Our target was bacterial ferredoxin:thioredoxin reductase.

Target sequence: MTPEQLLDCLAKSAATKGYYLHADREHCLGTAESLLANKERYGYMCCPCRLACADKQQDSDIICPCVYRDDDIAEYGACFCSFYVSGEHKDDPDFFPDVEERRDPSRGL

Starting antibody Fv, numbered sequentially along each chain: VH: QVQLQESGPGLVKPSQTLSLTCSFSGFRSFVRFHGIGWIRQPSGKGLEWLAHIYMSGLTLYNPSLKSRLTISKDTSKNQVSLKITSVTAADTAVYFCARMLIAYMNLDSWGQGTLVTVSS VL: DIQMTQSTSSLSASVGDRVTITCRASQSIGNDLNWYQQKPGKAVKLLIYWASKLESGVPSRFSGSGSGTDYTLTISSLQQEDFATYFCQQSPELHPTFGQGTKLEIK

Structure prediction before any mutation:
């Protein structure tokens, strides 16, 4: 699977919830490449903005799309990695809000 | 363009605390999977990673030096600082800061380095 | 901790030569291997990441190969500007470790 093929799949899935991939194509391709690298490294698409602990069950909350995506988009307009955005920001390639970490700090060692 | 610049004291006496600052620019606002790390190189020797801090606040330290290291960031100033306590002559080195990407754990942009000498 | 070994500390070559530099990990690290070039008075430069991916702006005469424990950096036709020290690096356990370096010198 190429990064472009992954982006096509994720864009379709995101659209079912009214979400969009970020307008910066280079950022999206880099994120997709990072997800594919994590899939090869760990066997699952762990969030490239967080450190995987190499245990799928312990990392289940940060498998992309992570469990925090909905709340982050609702509060900030973008997910933690700025990979998914709300429709309000779908055409803004410079939209990179400072998204606060929602993950319990006791996870992800 | 991502740019990094080290600043340090040049000369430090044994037993003192060495303080280093990395000033950086050119990061895009989406820097969550970017970090700033410190690497040192004694004269004629290899590279030794010391610590890094990600824009998320996550910190990691070289386990063999962890008790002597503190890394911190000031995002309003685009600065990362490293402190090394109780220095000895073994801490004499060129100190580099560099940007690290989490996904590949690669150091894709480096500063020019600053020499720190520990001498009486 | 994973040890990275560059068995050759110094290597002499001429402009136009094909040069290989090797790096060995003490255990399997998959594709989590990066290569760097260091020249005196210049910033360290990333050349190769993910074992074989060429960093943007790096000449195509540089290539990386290998997986598991044994990795190779190849310069297909050595240029004057390629005389430098080369380091491998890995971080699959979230802290970078470097090989000791291979100095490539003009013959």
């Amino acid at each position: 699977m190429t990064p472009e093929q992954l982006l096509d799949c994720l864009a379709k899935s995101a659209a079912t919830k009214g979400y969009y991939l970020h307008a910066d194509r280079e950022h999206c391709l880099g994120t997709a490449e990072s997800l594919l690298a994590n899939k090869e490294r760990y066997g699952y698409m762990c969030c490239p903005c967080r450190l995987a602990c190499a245990d799928k069950q312990q990392d289940s909350d940060i498998i992309c799309p992570c469990v925090y995506r909905d709340d982050d988009i609702a509060e900030y307009g973008a997910c933690f990695c700025s990979f998914y955005v709300s429709g309000e920001h779908k055409d803004d390639p410079d939209f990179f809000p400072d998204v606060e970490e929602r993950r319990d700090p006791s996870r992800g060692l | 363009q991502v740019q990094l610049q080290e600043s340090g004291p040049g000369l430090v006496k044994p037993s003192q605390t060495l303080s280093l600052t990395c000033s950086f620019s050119g990061f895009r606002s989406f820097v969550r999977f970017h970090g700033i790390g410190w690497i040192r190189q004694p004269s004629g020797k290899g590279l030794e990673w010391l610590a890094h801090i990600y824009m998320s606040g996550l910190t990691l330290y070289n386990p063999s030096l962890k008790s002597r290291l503190t890394i911190s960031k000031d995002t309003s100033k685009n600065q990362v600082s490293l402190k090394i306590t109780s220095v000895t002559a073994a801490d004499t080195a060129v100190y580099f800061c560099a940007r690290m990407l989490i996904a590949y754990m690669n150091l894709d942009s480096w500063g020019q380095g600053t020499l720190v000498t520990v001498s009486s | 901790d994973i040890q990275m070994t560059q068995s050759t500390s110094s290597l002499s070559a001429s402009v136009g030569d094909r040069v290989t530099i090797t790096c060995r990990a003490s255990q399997s690290i998959g594709n989590d291997l990066n290569w760097y070039q260091q020249k005196p008075g210049k910033a360290v430069k990333l050349l190769i990441y993910w074992a074989s991916k060429l960093e943007s702006g790096v000449p195509s005469r540089f290539s990386g190969s290998g997986s598991g424990t044994d990795y190779t950096l190849t310069i297909s036709s050595l240029q004057q500007e390629d005389f430098a020290t080369y380091f491998c690096q890995q971080s699959p356990e979230l802290h970078p470790t470097f090989g000791q370096g291979t100095k490539l010198e003009i013959k």

Every structure and binding outcome here came from computed predictions of the interface, with no experiment behind it.

## Step 1: heavy-chain Tyr104

We began in CDR-H3 with heavy-chain p.Tyr104Thr, and predicted binding was essentially unchanged. The tyrosine had hydrogen-bonded to target Glu33 and rested against both Glu33 and Ala37 on a helix. The shorter threonine only grazed target Ala37 and Arg41, and light-chain polar contacts with that helix also lapsed. New packing by heavy-chain Ser56 and Ile102 may have compensated. The starting design remained our baseline, the best design so far.

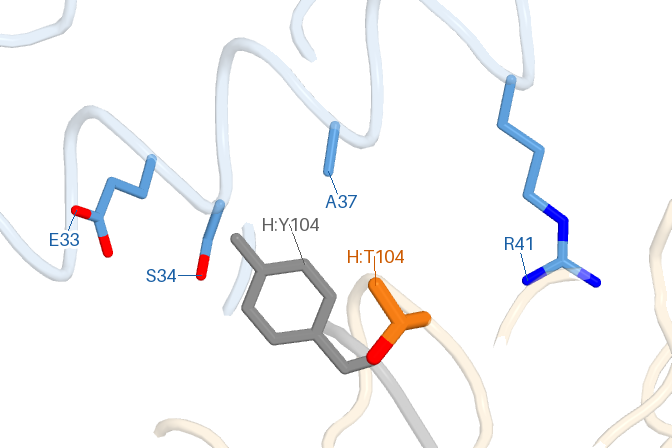
Heavy-chain p.Tyr104Thr, with the old side chain in gray, the new one in orange, and target Glu33, Ser34, Ala37 and Arg41 in blue. Here and below, any dashes link polar atoms that lie close in one sampled model; the text follows the consensus of the predictions, so the two can differ.

## Step 2: light-chain Trp50

Light-chain p.Trp50Asp, in CDR-L2, ranked about level with the baseline. The broad tryptophan ring had covered target Ala37, Glu40 and Arg41. Aspartate gave that up and put a negative charge near target Glu40, while heavy-chain Tyr104 let go of target Glu33. With only a new contact between heavy-chain Ile102 and target Cys49 in return, the contacts did not readily explain the tie. Tryptophan stayed.

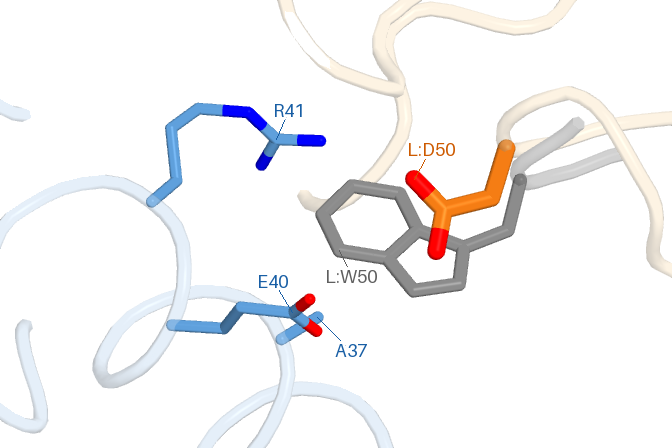
Light-chain p.Trp50Asp beside target Ala37, Glu40 and Arg41.

## Step 3: heavy-chain Ile102

Back in CDR-H3, heavy-chain p.Ile102Leu left predicted affinity about where it was. Moving the branch in this hydrophobic side chain shifted its packing from target Leu51 to Cys49. Meanwhile, the hydrogen bond to target Glu33 passed from heavy-chain Tyr104 to light-chain Tyr49. It looked like an even trade, and the replacement was not kept.

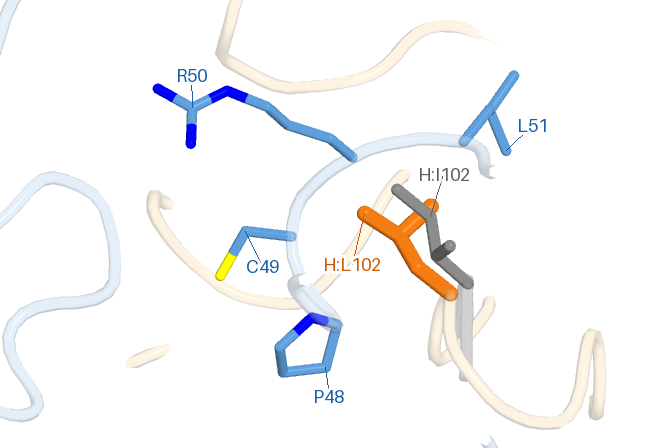
Heavy-chain p.Ile102Leu with target Pro48, Cys49, Arg50 and Leu51.

## Step 4: heavy-chain Phe30

Predicted binding also held steady with heavy-chain p.Phe30Ile, in CDR-H1. Phenylalanine had leaned on target His27, whereas isoleucine settled against target Phe96. One ring had thus replaced another as the packing partner, apparently to similar effect, and the baseline stood.

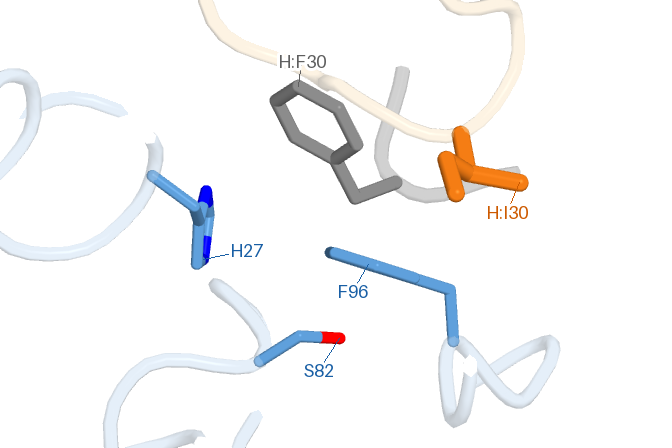
Heavy-chain p.Phe30Ile among target His27, Ser82 and Phe96.

## Step 5: light-chain Lys53

Next came light-chain p.Lys53Ala in CDR-L2, which made no real difference to the ranking. Lysine had formed a salt bridge with target Glu33; alanine found no lasting contact, although heavy-chain Ile102 picked up target Cys49. Pairing charges means partly stripping them of water, so this bridge may have offered little net benefit. Lysine was retained.

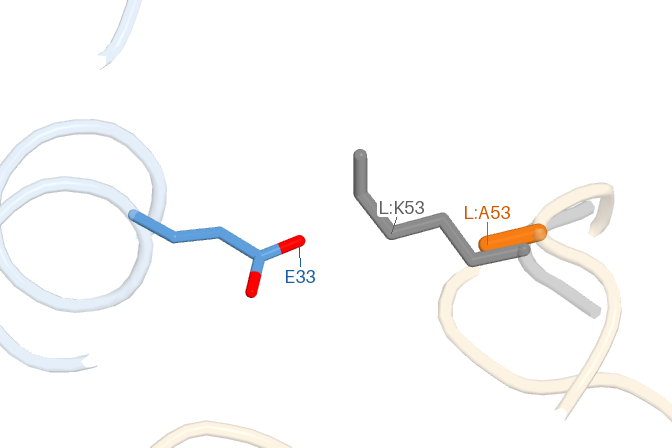
Light-chain p.Lys53Ala and target Glu33.

## Step 6: heavy-chain Arg32

With heavy-chain p.Arg32Val in CDR-H1, predicted binding was again about unchanged. Consider what arginine had been doing on the target: lying against Cys49 and Phe80, pairing with Asp98, and hydrogen-bonding to the Val99 backbone. Valine offered just nonpolar contact with target Cys49 and Cys81. Perhaps arginine's polar bonds only just repaid the cost of fixing a long, charged side chain in place. Valine was not adopted.

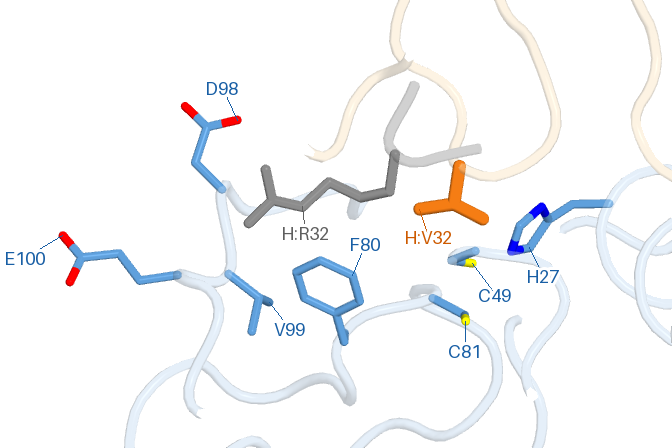
Heavy-chain p.Arg32Val with target residues including Cys49, Phe80, Cys81, Asp98 and Val99.

## Step 7: heavy-chain Ile102

Heavy-chain p.Ile102Thr ranked neither better nor worse. Threonine gave up isoleucine's packing against target Leu51 but brought a hydroxyl, and it hydrogen-bonded to the backbone of target Pro48. Around target Leu51, heavy-chain Leu60 came into contact as light-chain Leu94 dropped away. This position seemed to accept polar and nonpolar side chains of modest size, and we went on with isoleucine.

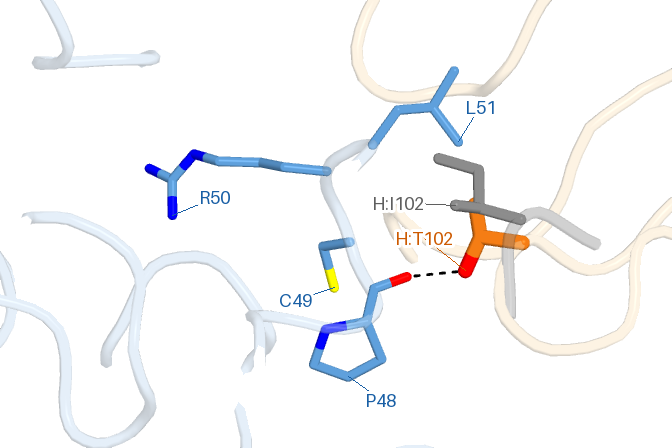
Heavy-chain p.Ile102Thr alongside the target loop from Pro48 to Leu51.

## Step 8: light-chain Asp32

In CDR-L1, light-chain p.Asp32Ser had no appreciable effect on predicted affinity. Aspartate had sat against target Arg41 in a salt bridge, while the neutral serine hardly reached it. Other contacts shifted as well, and a new hydrogen bond from light-chain Trp50 to target Glu40 may have helped offset the loss. The baseline kept its aspartate.

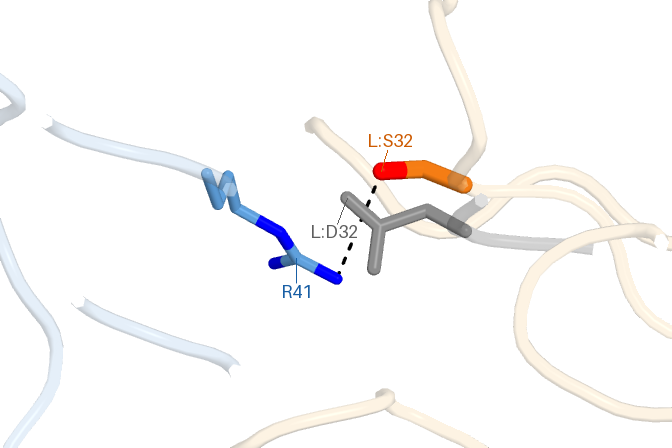
Light-chain p.Asp32Ser next to target Arg41.

## Step 9: heavy-chain Ala103

Heavy-chain p.Ala103Tyr, in CDR-H3, reduced predicted binding. Both residues touched target Ser34 and made a backbone hydrogen bond to target Arg41. The differences lay nearby, where target Glu33 lost its packing with heavy-chain Tyr104 and its salt bridge with light-chain Lys53. Such losses had been tolerated earlier, so the bulk of the ring against the helix may have mattered more. Alanine stayed.

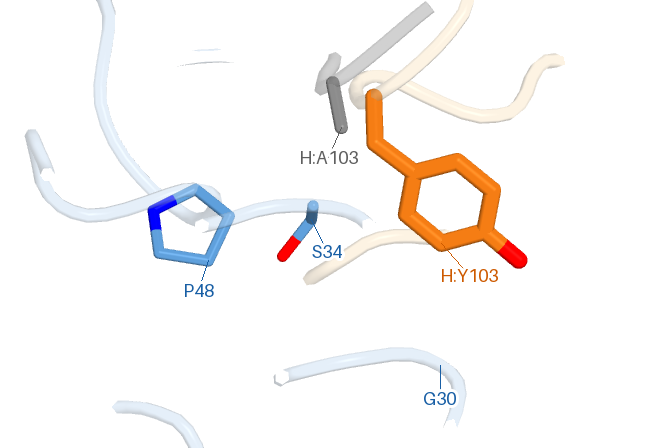
Heavy-chain p.Ala103Tyr with target Gly30, Ser34 and Pro48.

## Step 10: heavy-chain Phe33

Heavy-chain p.Phe33Leu, in CDR-H1, improved predicted binding. Leucine preserved phenylalanine's contacts with target His27, Pro48 and Cys49 and added Thr31. Elsewhere, the light-chain framework residue Tyr49 gained a hydrogen bond to target Glu33. How could a smaller residue touch more of the target? Plausibly its branched shape fitted between helix and loop better than a flat, rigid ring. This design became the baseline.

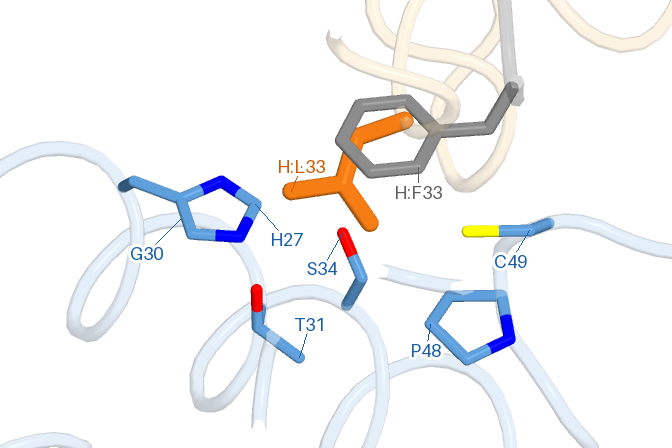
Heavy-chain p.Phe33Leu amid target residues including His27, Thr31, Pro48 and Cys49.

## Step 11: heavy-chain Ser56

We then moved to CDR-H2 with heavy-chain p.Ser56Phe, and predicted affinity decreased. Serine already touched target Phe80 in the new baseline. Phenylalanine did so too and reached target Pro105, but heavy-chain Leu33 lost its contact with target Thr31. The added ring may have disturbed a more useful fit elsewhere, and it was set aside.

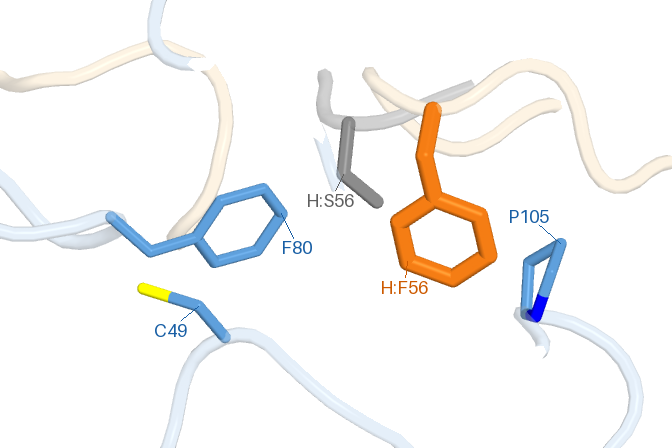
Heavy-chain p.Ser56Phe near target Cys49, Phe80 and Pro105.

## Step 12: heavy-chain Ala103

The replacement p.Ala103Gln in the heavy chain ranked worse than the baseline. Glutamine maintained the packing against target Ser34 and the backbone bond to target Arg41, and even added a hydrogen bond to Ser34. Those contacts did not account for the decline. Taken with the tyrosine result, though, it suggested limited room at this position. Alanine again remained.

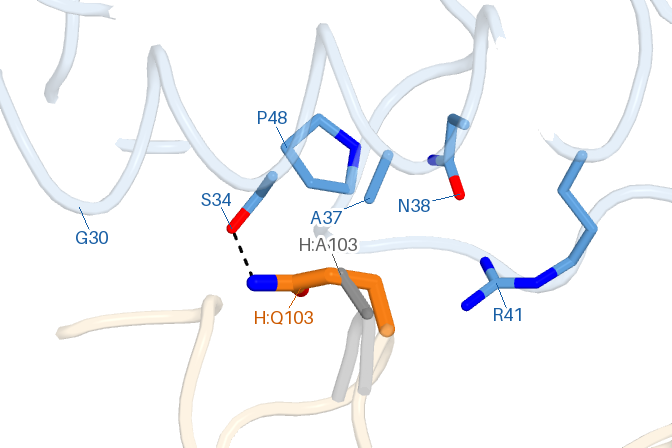
Heavy-chain p.Ala103Gln with target residues including Ser34, Ala37, Asn38 and Arg41.

## Step 13: heavy-chain Phe30

After heavy-chain p.Phe30Met, predicted binding was much the same. In this baseline, phenylalanine merely brushed target Phe96. The flexible methionine lay against target Asp98 instead, while light-chain Leu94 lost touch with target Leu51. As with isoleucine, the choice of hydrophobic side chain seemed to matter little here, and phenylalanine was carried on.

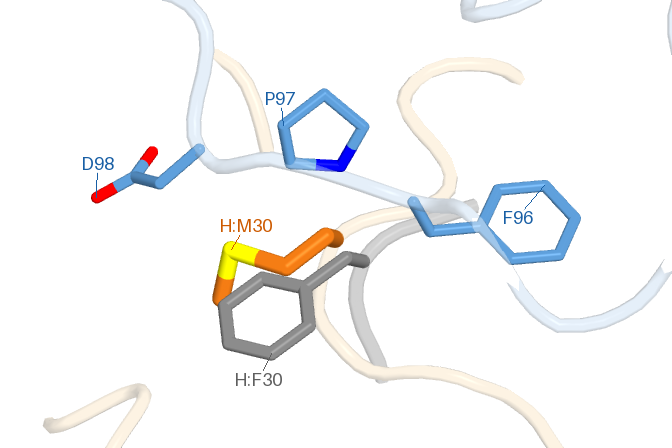
Heavy-chain p.Phe30Met beside target Phe96, Pro97 and Asp98.

## Step 14: heavy-chain Arg32

Heavy-chain p.Arg32Trp ranked far worse. Tryptophan pressed against target Cys81, Ser82 and Asp98 and hydrogen-bonded to Ser82. Gone were arginine's contacts with target Cys49 and Phe80, the salt bridge to Asp98 and the bond to the Val99 backbone. Remember that valine had lost those polar bonds without penalty. The likelier problem was therefore a bulky, rigid ring that could not settle against target Cys49. The replacement was discarded.

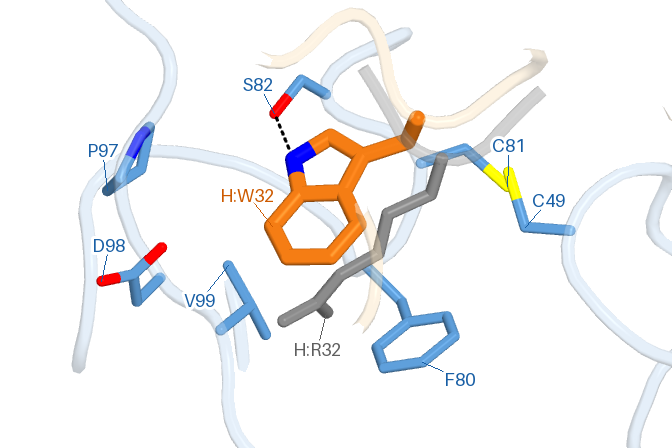
Heavy-chain p.Arg32Trp with target residues including Cys49, Phe80, Cys81, Ser82 and Asp98.

## Step 15: heavy-chain Arg32

At the same position, heavy-chain p.Arg32Lys increased predicted affinity. Lysine reproduced arginine's packing against target Cys49 and Phe80, its salt bridge with Asp98 and its hydrogen bond to the Val99 backbone. In addition, heavy-chain Phe30 now rested on target Asp98. A more compact charged tip may have delivered the same interactions with less crowding, a reading consistent with valine's tie and tryptophan's large drop. Lysine joined heavy-chain Leu33 in the baseline.

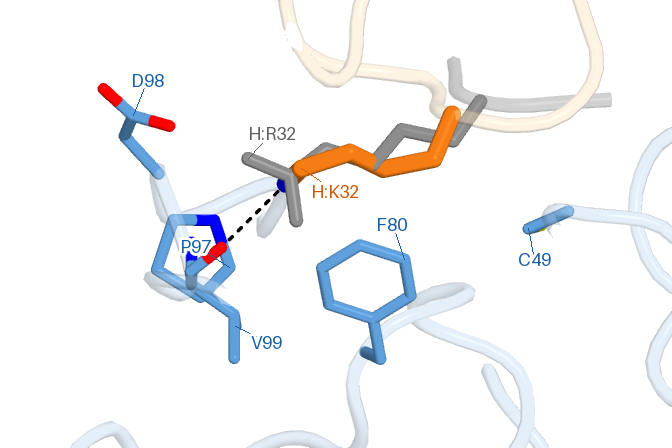
Heavy-chain p.Arg32Lys among target Cys49, Phe80, Pro97, Asp98 and Val99.

## Step 16: heavy-chain Leu33

Next door, with heavy-chain p.Leu33Pro, predicted binding was reduced. Leucine had spanned target His27, Thr31, Pro48 and Cys49, but proline reached only Cys49. Heavy-chain Phe30 also left target Asp98, and heavy-chain Tyr104 lost its hydrogen bond to target Glu33. Proline was probably too short to fill the site, and its constrained backbone may have altered the loop. Leucine stayed.

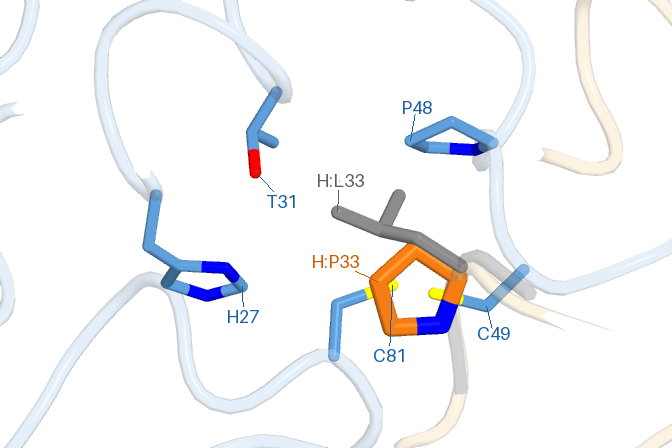
Heavy-chain p.Leu33Pro with target His27, Thr31, Pro48, Cys49 and Cys81.

## What the predictions favored

The best design overall carried heavy-chain p.Arg32Lys and p.Phe33Leu, and it ranked far better than the start, with a confidently predicted interface.

Final sequence: VH: QVQLQESGPGLVKPSQTLSLTCSFSGFRSFVKLHGIGWIRQPSGKGLEWLAHIYMSGLTLYNPSLKSRLTISKDTSKNQVSLKITSVTAADTAVYFCARMLIAYMNLDSWGQGTLVTVSS VL: DIQMTQSTSSLSASVGDRVTITCRASQSIGNDLNWYQQKPGKAVKLLIYWASKLESGVPSRFSGSGSGTDYTLTISSLQQEDFATYFCQQSPELHPTFGQGTKLEIK

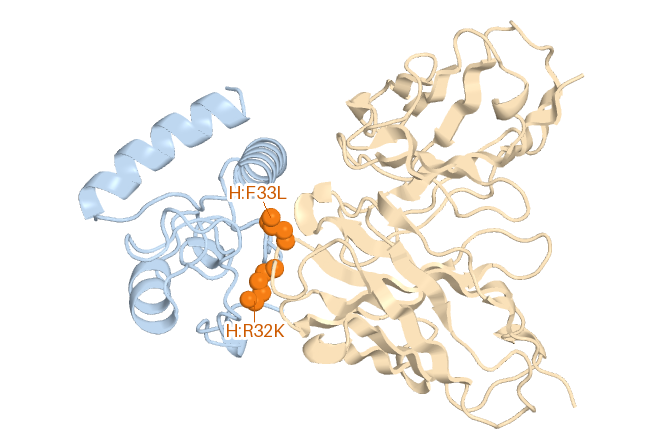
The whole final complex, with the target in pale blue, the binder in pale orange and the side chains that differ from the start as orange spheres.

So what did this target ask of a binder? Above all, the predictions favored a close fit in CDR-H1. Heavy-chain position 32 did best with lysine, a slender, positively charged side chain that lay along target Cys49 and Phe80 and reached Asp98 and the Val99 backbone. Heavy-chain position 33 did best with leucine, a medium-sized hydrophobic residue bridging target His27 and Thr31 to Pro48 and Cys49. Small residues were preferred at heavy-chain Ala103, against target Ser34, and at heavy-chain Ser56, against target Phe80.

Heavy-chain Tyr104 and light-chain Asp32, Trp50 and Lys53 lined the target helix from Glu33 to Arg41 with aromatic packing and complementary charges. Yet each tolerated the single replacement tried, and heavy-chain positions 30 and 102 were similarly forgiving.

The things to avoid, by these predictions, all lay in the heavy chain: tryptophan at 32 most of all, then proline at 33 and added bulk at 56 or 103. A side chain suited to the available space appeared to count for more than one that simply added contacts.